# Designing an antibody against a RelE-family toxin

Our target is the RelE-family toxin component of a toxin-antitoxin system from Flavobacteriales, or possibly one domain of it.

Target sequence: MWKLEWTPEAEMQYYDILSYWTNHNKSNSYSMKIMNEVEKSEDLLIYNPFIGQEHYLSTPYFKIRSLLVLKNFSIIYRITEKIEILSFWDNRNDPTKLERLTL

The site is almost entirely helical. Tyr14, Tyr15, Leu18, Met32 and Met35 offer a hydrophobic surface, while Asn28, Ser29, Lys33, Asn36, Glu37, Glu39, Lys40 and Asp43 offer polar and charged groups.

The binder is an antibody Fv, and we start here: VH: QVQLQQSGPDVVRPGVSVKISCKGSGYTFTNYHMHWVKQSHAKSLEWIGVISPKFLITKYNQKFKGKAAITVDKSSSTAYLELARLTSEDSAIYYCASSKTAGIMQYWGQGTSVTVSS VL: DIVLTQSPATLSVTPGDSVSLSCRASQTVDNDLHWYQQKSHESPRLLIKYATTRLSGIPSRFSGSGSGTDFTLSINSVETEDFGMYFCQQSDDFPYTFGAGTKLELK

Predicted complex (target, then binder):
Amino acid sequence: MWKLEWTPEAEMQYYDILSYWTNHNKSNSYSMKIMNEVEKSEDLLIYNPFIGQEHYLSTPYFKIRSLLVLKNFSIIYRITEKIEILSFWDNRNDPTKLERLTL
Amino acid sequence: QVQLQQSGPDVVRPGVSVKISCKGSGYTFTNYHMHWVKQSHAKSLEWIGVISPKFLITKYNQKFKGKAAITVDKSSSTAYLELARLTSEDSAIYYCASSKTAGIMQYWGQGTSVTVSS
Amino acid sequence: DIVLTQSPATLSVTPGDSVSLSCRASQTVDNDLHWYQQKSHESPRLLIKYATTRLSGIPSRFSGSGSGTDFTLSINSVETEDFGMYFCQQSDDFPYTFGAGTKLELK
């Protein structure tokens, strides 16, 4: 099984999304669903990290993969000696903000 | 190895409150969700609610709102279930259950019997 | 609330028999359906998660199948330690709910 780690930035994005939907809905229900699906995705990645699609921002130097979580979110990650979660991304956001991951 | 150790049985009068403890060991307490489940005599299991200690998110079954309060003490790796204004219908075995994924209940405490006796 | 209907309520068998336990959901729960065993005077034990995934340490004679609304727990060649209660549980929507259980007992 692979080791999996979240960057501080990715973890903050994840927490912010959970907090946003809890506050927006005045309920934890959707945030708990997001959390459940992220946790299922982590288990899948630990078993096989290559299940995500190669992201278009990949370079020969920096390979990035994405895995869809529900219809609106993506886990953005790379594979080295471990699985590194680089971003938990709301797919409705401006995609140019993801370009910072390749810098 | 993951272990969940619950507090001992309670026999109480109607109208009082009880607080059941569940101490987790053998894992990083904040990385796992903690559920509480009620089992009445000869009845199916009823989910009371869950707490996610890492995000401090708590979700209750609406049936138990106002009856149950779920809390944690991270420093002692202990979860608590408080039951208020007990009636005979609250007599049951109460389980804590933990897992990394919130949708399932992989590790279970031994259960705590609560008996409400007039 | 999502209702899970388990059938039969009681299943009387001889060791060596193969059996199927049914769980039907009142609406689709996708694969968010889990199976538990509870022996007399014990805590529940998770057997199968997400309809089909057997947990580590669970004998291979246990298997789960189904998706959506109709789910089956199969036990090939029942052994004496298998007698007890079997519950299904869904985690598709809140509140999480359990079926009423199927009792597996010696004929």
């Amino acid at each position: 099984m692979w080791k999996l780690e979240w960057t501080p930035e990715a973890e903050m994005q994840y927490y912010d999304i959970l907090s946003y939907w809890t506050n927006h809905n005045k309920s934890n229900s959707y945030s708990m669903k997001i959390m459940n699906e992220v946790e299922k995705s982590e288990d899948l990645l630990i078993y096989n990290p290559f299940i995500g699609q190669e992201h278009y921002l990949s370079t020969p130097y920096f390979k990035i993969r994405s895995l869809l979580v529900l219809k609106n979110f993506s886990i953005i990650y790379r594979i080295t000696e471990k699985i590194e979660i680089l971003s938990f991304w709301d797919n409705r956001n401006d995609p140019t903000k993801l370009e910072r991951l390749t810098l | 190895q993951v272990q969940l150790q619950q507090s001992g049985p309670d026999v109480v009068r109607p109208g009082v409150s009880v607080k059941i403890s569940c101490k987790g060991s053998g894992y990083t307490f904040t990385n796992y969700h903690m559920h509480w489940v009620k089992q009445s005599h000869a009845k199916s299991l009823e989910w009371i609610g869950v707490i996610s200690p890492k995000f401090l998110i708590t979700k209750y079954n609406q049936k138990f709102k106002g009856k149950a309060a779920i809390t944690v003490d991270k420093s002692s790796s202990t979860a608590y279930l408080e039951l208020a204004r007990l009636t005979s219908e609250d007599s049951a075995i109460y389980y804590c259950a933990s897992s990394k994924t919130a949708g399932i209940m992989q590790y279970w405490g031994q259960g705590t019997s609560v008996t409400v006796s007039s | 609330d999502i209702v899970l209907t388990q059938s039969p309520a009681t299943l009387s068998v001889t060791p060596g028999d193969s059996v199927s336990l049914s769980c039907r959901a009142s609406q689709t729960v996708d694969n968010d359906l889990h199976w538990y065993q509870q022996k007399s005077h014990e805590s529940p034990r998770l057997l199968i998660k997400y309809a089909t995934t057997r947990l580590s340490g669970i004998p291979s004679r246990f298997s789960g199948s189904g998706s959506g609304t109709d789910f089956t727990l199969s036990i090939n060649s029942v052994e004496t330690e298998d007698f007890g209660m079997y519950f299904c549980q869904q985690s598709d929507d809140f509140p999480y709910t359990f079926g009423a259980g199927t009792k597996l007992e010696l004929k």

Antibody residues carry H: for the heavy chain or L: for the light chain, numbered sequentially along each. Residues without a prefix belong to the target. Nothing here has been measured: the structures and outcomes are all computed. In each round, a script changes the current lead, and we compare the variant with that lead.

## 1. Arginines in the light chain

We begin with L:K49R/L:D93R, which ranks lower than the starting design. L:Lys49, in the framework, only grazes Asp43, while L:Asp93 in CDR-L3 forms a salt bridge with Lys33. The variant has no reliable pose, so we cannot inspect its contacts. Putting a positive charge opposite Lys33 is a plausible problem, but the two changes are not separated.

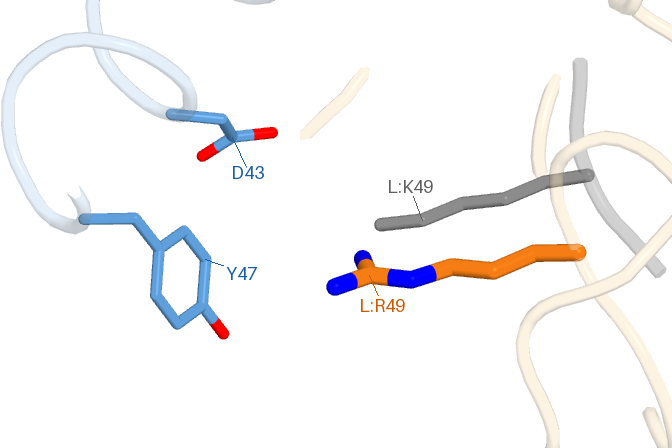
L:K49R near target Asp43 and Tyr47, with the old side chain in gray, the new one in orange and target residues in blue. Only one of the repeated predictions is pictured each time, with dashes for its possible hydrogen bonds; the text follows the consensus of the predictions, so the two can differ.

## 2. Larger side chains in the heavy loops

H:S52R/H:T101Y underperforms in silico. In the starting design, H:Ser52 of CDR-H2 rests against Met35, and H:Thr101 of CDR-H3 against Glu39. With both replaced by much larger residues, the complex cannot be placed with confidence. Crowding at either spot could explain that.

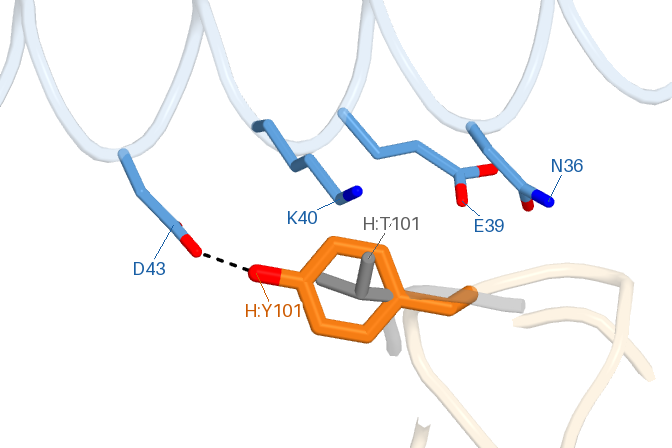
H:T101Y beside target Asn36, Glu39, Lys40 and Asp43.

## 3. Methionine in CDR-L3

With L:F94M alone, the modelled interface deteriorates. The ring of L:Phe94 lies against Ser29 and Met32, and the methionine variant yields no dependable arrangement. Both residues are hydrophobic, so I would infer that shape or flexibility matters here. We still hold the starting design.

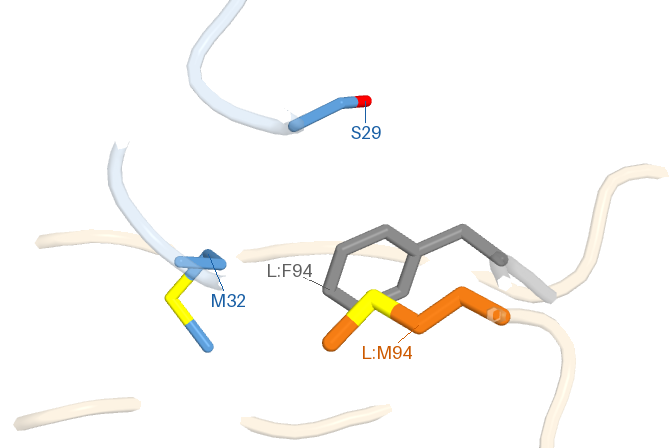
L:F94M with target Ser29 and Met32.

## 4. Leucine in CDR-H2

Next comes H:T58L, and it outperforms the starting design in silico. H:Thr58 makes a backbone hydrogen bond to Asn28, and H:Leu58 makes the same one. A backbone bond can survive a side-chain swap, but the contacts do not explain the gain. We carry H:T58L forward in the current lead.

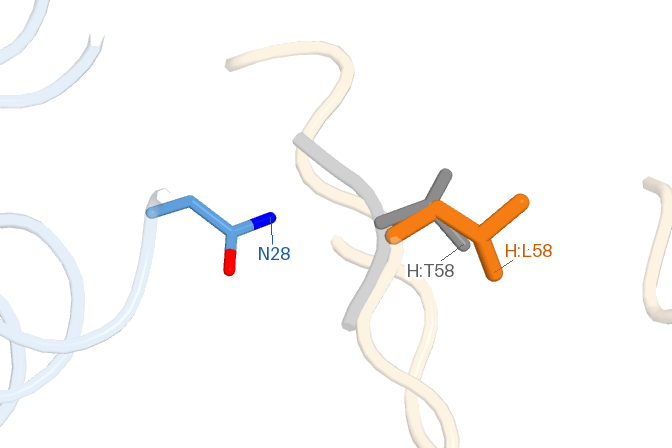
H:T58L next to target Asn28.

## 5. CDR-H3 together with CDR-L2

The combination H:A102G/H:G103F/L:Y50V ranks lower than the current lead. Beforehand, H:Ala102 hydrogen-bonds to Glu39 through its backbone, H:Gly103 just brushes Asn36, and L:Tyr50 leans on Lys40. Afterwards, the pose is uncertain. Phenylalanine may not fit where glycine sat, or valine may cover Lys40 poorly, but we cannot single out any of the three changes.

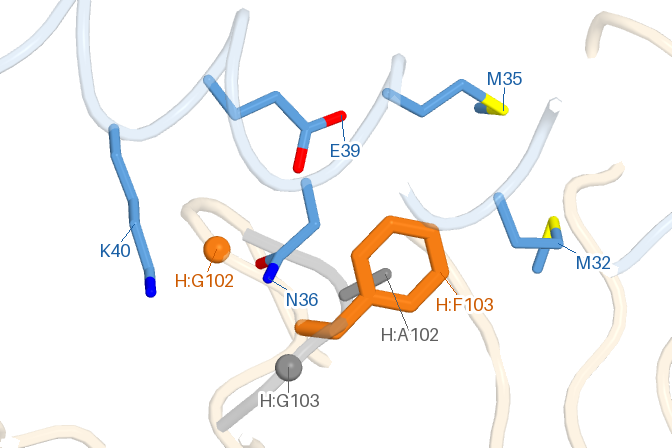
H:G103F and H:A102G among target Met32, Met35, Asn36, Glu39 and Lys40.

## 6. Proline and aspartates

For H:L56D/H:L58P/L:N31D, the modelled interface deteriorates sharply, and no trustworthy pose emerges. In the lead, H:Leu56 has no consistent target contact, H:Leu58 holds the backbone bond to Asn28, and L:Asn31 in CDR-L1 hydrogen-bonds to Lys40. Proline lacks an amide hydrogen and restricts the backbone, so it could disturb CDR-H2 beside Asn28. That is only a suspicion, since two other changes come with it.

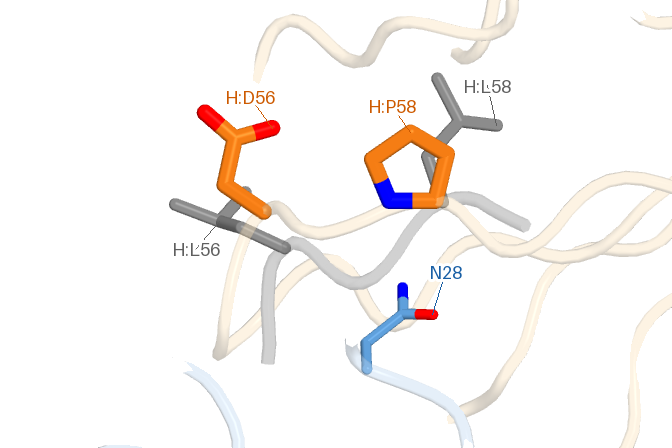
H:L58P and H:L56D, shown with target Asn28.

## 7. An isomer swap in CDR-H2

H:I57L ranks about level with the current lead. H:Ile57 nestles against Asn28, Met32 and Met35, whereas leucine keeps only the Met32 contact. The position seems to tolerate a differently branched hydrophobic side chain. With nothing gained, isoleucine stays.

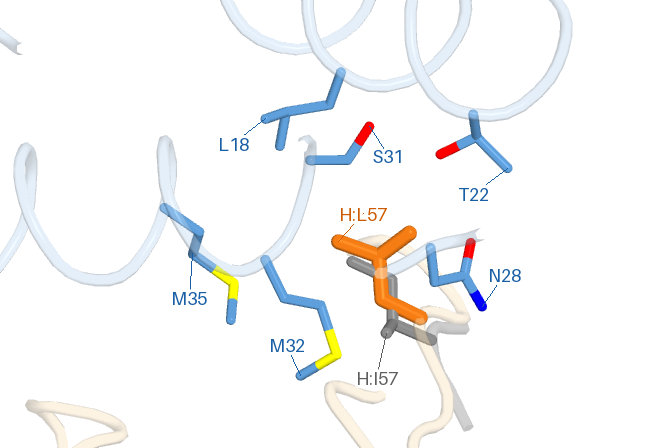
H:I57L surrounded by target Leu18, Thr22, Asn28, Ser31, Met32 and Met35.

## 8. Glycine and methionine in the heavy loops

Now take H:S52G/H:A102M, which underperforms badly in silico. H:Ser52 makes only glancing contact with Met35 in this lead, and H:Ala102 supplies its backbone bond to Glu39. The variant has no convincing pose. Where a backbone comes this close to the target, a long methionine may lack room, though glycine might also loosen CDR-H2.

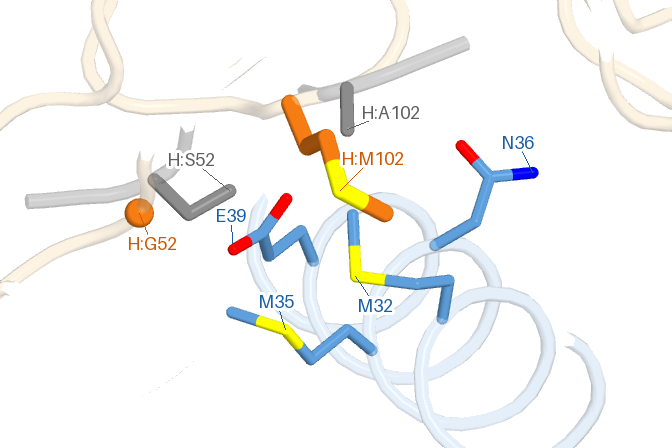
H:A102M and H:S52G near target Met32, Met35, Asn36 and Glu39.

## 9. Changes around Met32 and Lys33

H:I57V/L:D93S/L:F94Y ranks far lower, with the binder's placement left unresolved. H:Ile57 and L:Phe94 both touch Met32 in the lead, and L:Asp93 pairs with Lys33. Valine shortens one hydrophobic side chain, tyrosine adds a hydroxyl to the other, and serine removes the charge. This round alone cannot tell us which matters.

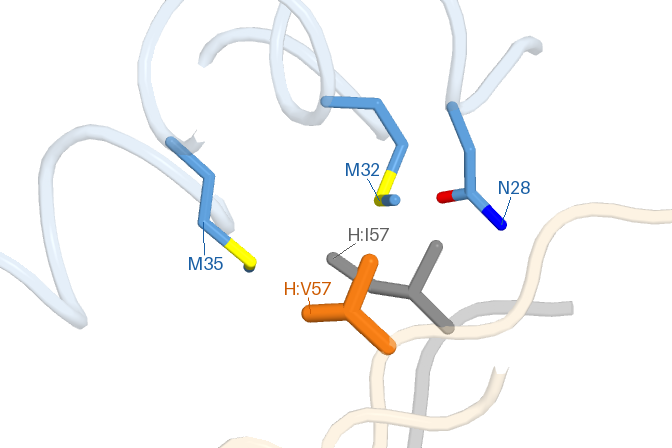
H:I57V with target Asn28, Met32 and Met35.

## 10. Serine in CDR-L3

With L:D93S by itself, the modelled interface deteriorates severely. Serine cannot reproduce the salt bridge from L:Asp93 to Lys33, and the predicted pose is no longer reliable. So this change is enough for a drop like the one in round 9. Together with the arginine in round 1, it suggests that negative charge matters here.

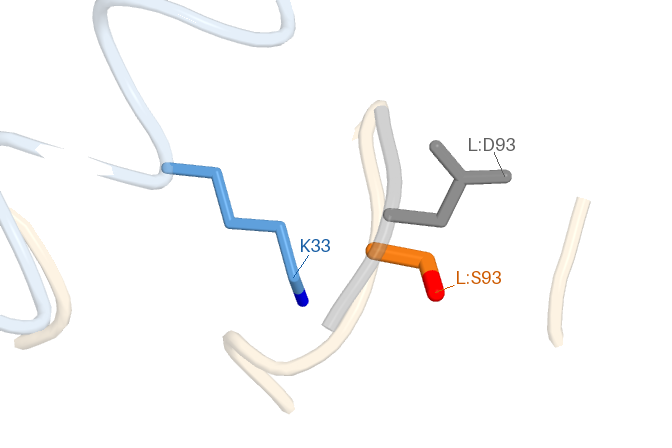
L:D93S opposite target Lys33.

## 11. Changes across three loops

H:Q106E/L:D32N/L:F94T outperforms the current lead in silico. L:Asp32 in CDR-L1 has a salt bridge with Lys40, but it also sits close to the like-charged Glu37. Neutral L:Asn32 hydrogen-bonds to Lys40 and presumably relieves that repulsion. L:Thr94 keeps the phenylalanine's contact with Met32 while giving up Ser29. Position H:106, in CDR-H3, has no lasting target contact before or after.

Elsewhere, L:Ser91 gains a backbone hydrogen bond to Asn36, and H:Ile57 loses touch with Asn28. The charge argument is attractive, but the credit belongs to the group, and all three changes go forward.

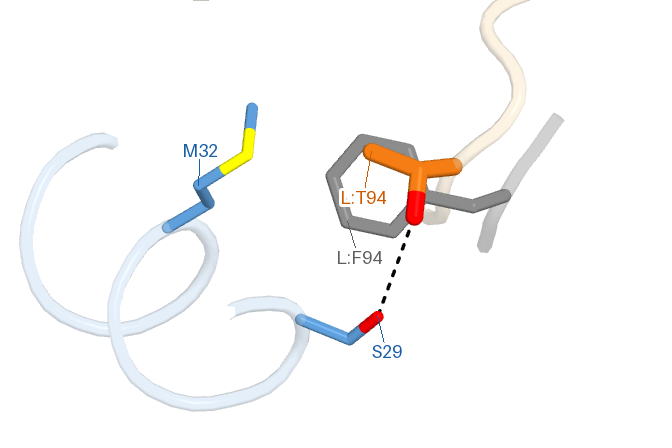
L:F94T beside target Ser29 and Met32.

## 12. Three charged positions

The variant H:K100M/L:K49S/L:D92G ranks much lower than the current lead. In that lead, L:Lys49 forms a salt bridge with Asp43, H:Lys100 skims Glu39, and L:Asp92 skims Lys33. Each change removes a charge near an opposite one, and no credible pose remains. Weaker charge complementarity is a reasonable inference, though we cannot apportion it.

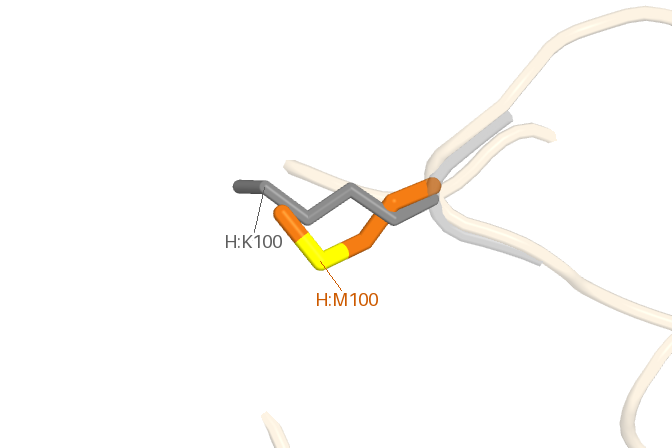
H:K100M, with the variant laid onto the earlier design's pose and no target residue close enough to draw.

## 13. CDR-H3 together with CDR-L1

With H:A102G/L:N31D, the modelled interface improves. H:Gly102 keeps alanine's backbone bond to Glu39. At L:31, aspartate turns the hydrogen bond with Lys40 into a salt bridge, which may be the benefit. Meanwhile, L:Ser91 loses its bond to Asn36.

Notice that these changes appear separately in rounds 5 and 6, in combinations that rank lower. A group's result is no verdict on each member. Both now join the current lead.

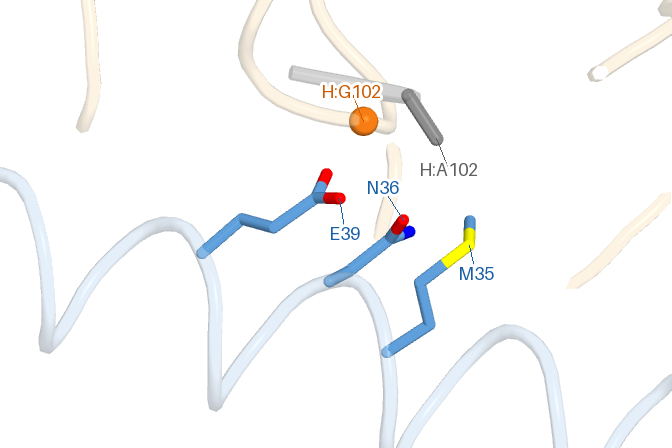
H:A102G alongside target Met35, Asn36 and Glu39.

## 14. Alanine and phenylalanine

H:G102A/L:Y50F underperforms in silico. The restored alanine keeps the backbone bond to Glu39 and adds contact with Asn36. L:Phe50 lies against Lys40 just as tyrosine does. L:Ser91 regains its bond to Asn36, and the Lys33 salt bridge passes from L:Asp92 to L:Asp93. These contacts do not account for the decline, and we cannot separate the added methyl from the missing hydroxyl. The lead stands.

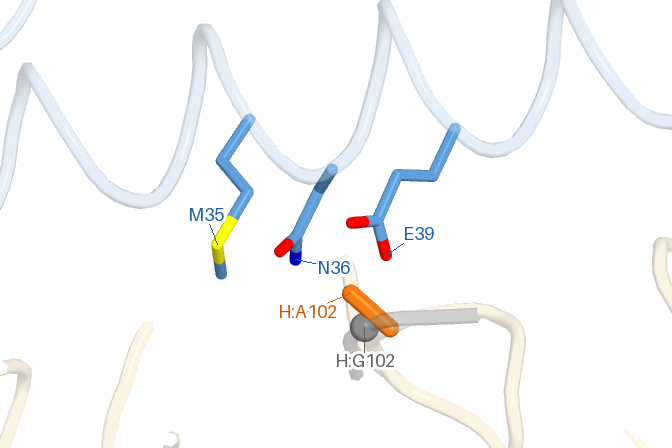
H:G102A near target Met35, Asn36 and Glu39.

## 15. Aromatics in both chains

H:K54Y/L:T94F ranks far lower and gives no well-defined complex. In the lead, H:Lys54 of CDR-H2 lightly touches Tyr15, and L:Thr94 sits against Met32. Earlier leads accommodate phenylalanine at L:94, so the ring is not inherently incompatible. The tyrosine may be responsible, or the ring may suit its altered surroundings less well.

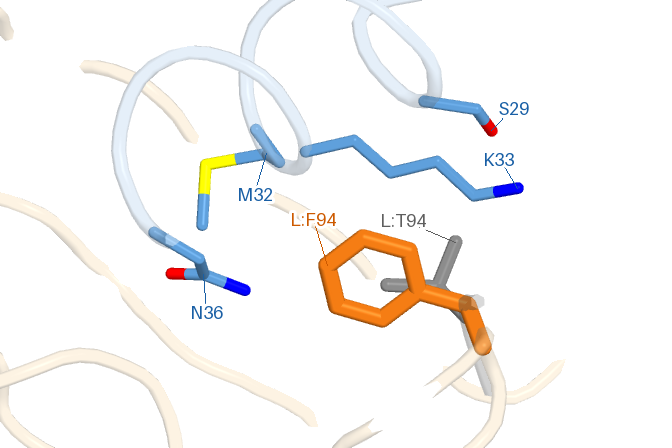
L:T94F with target Ser29, Met32, Lys33 and Asn36.

## What this target wants

Our best design comes from round 13 and carries H:T58L/H:A102G/H:Q106E/L:N31D/L:D32N/L:F94T. It ranks far higher than the start, and its interface is predicted with confidence.

Final sequences: VH: QVQLQQSGPDVVRPGVSVKISCKGSGYTFTNYHMHWVKQSHAKSLEWIGVISPKFLILKYNQKFKGKAAITVDKSSSTAYLELARLTSEDSAIYYCASSKTGGIMEYWGQGTSVTVSS VL: DIVLTQSPATLSVTPGDSVSLSCRASQTVDDNLHWYQQKSHESPRLLIKYATTRLSGIPSRFSGSGSGTDFTLSINSVETEDFGMYFCQQSDDTPYTFGAGTKLELK

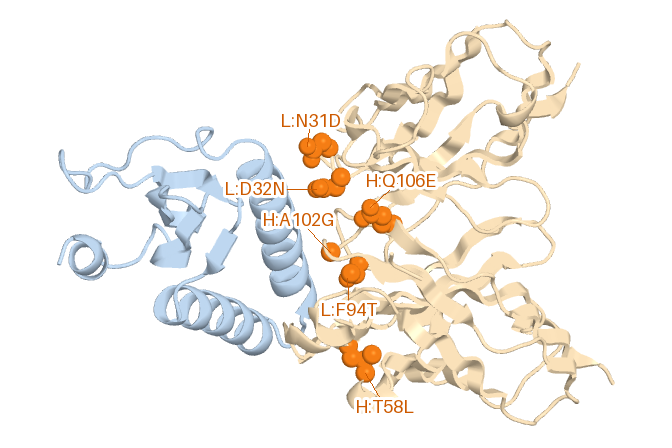
The whole final complex, with the target in pale blue, the binder in pale orange and side chains that differ from the start as orange spheres.

So what do the predictions favor? On the hydrophobic surface, they keep an aromatic H:Phe55 against Tyr14, Tyr15, Leu18 and Met35, although no round varies it. A branched hydrophobic residue at H:57 covers Met32, helped by H:Lys59 and the compact L:Thr94.

Around that surface, the modelled complex uses hydrogen bonds: the H:Leu58 backbone to Asn28, H:Lys59 to Ser29, and L:Tyr96 to Asn36. Glu39 is held by H:His33 and the backbone of a small residue at H:102, with H:Thr101 alongside.

The predictions also favor matched charges. L:Asp31 meets Lys40, which L:Tyr50 flanks, while neutral L:Asn32 bonds to both Lys40 and Glu37. L:Lys49 pairs with Asp43. Lys33 pairs with L:Asp92, yet the results argue for keeping the neighboring L:Asp93 as well.

The clearest things to avoid are losing that aspartate and placing methionine at L:94, each tested alone. From grouped changes, the predictions more tentatively discourage proline at H:58, bulky residues at H:52 or H:101 through H:103, and stripping charges that face opposite ones on the target.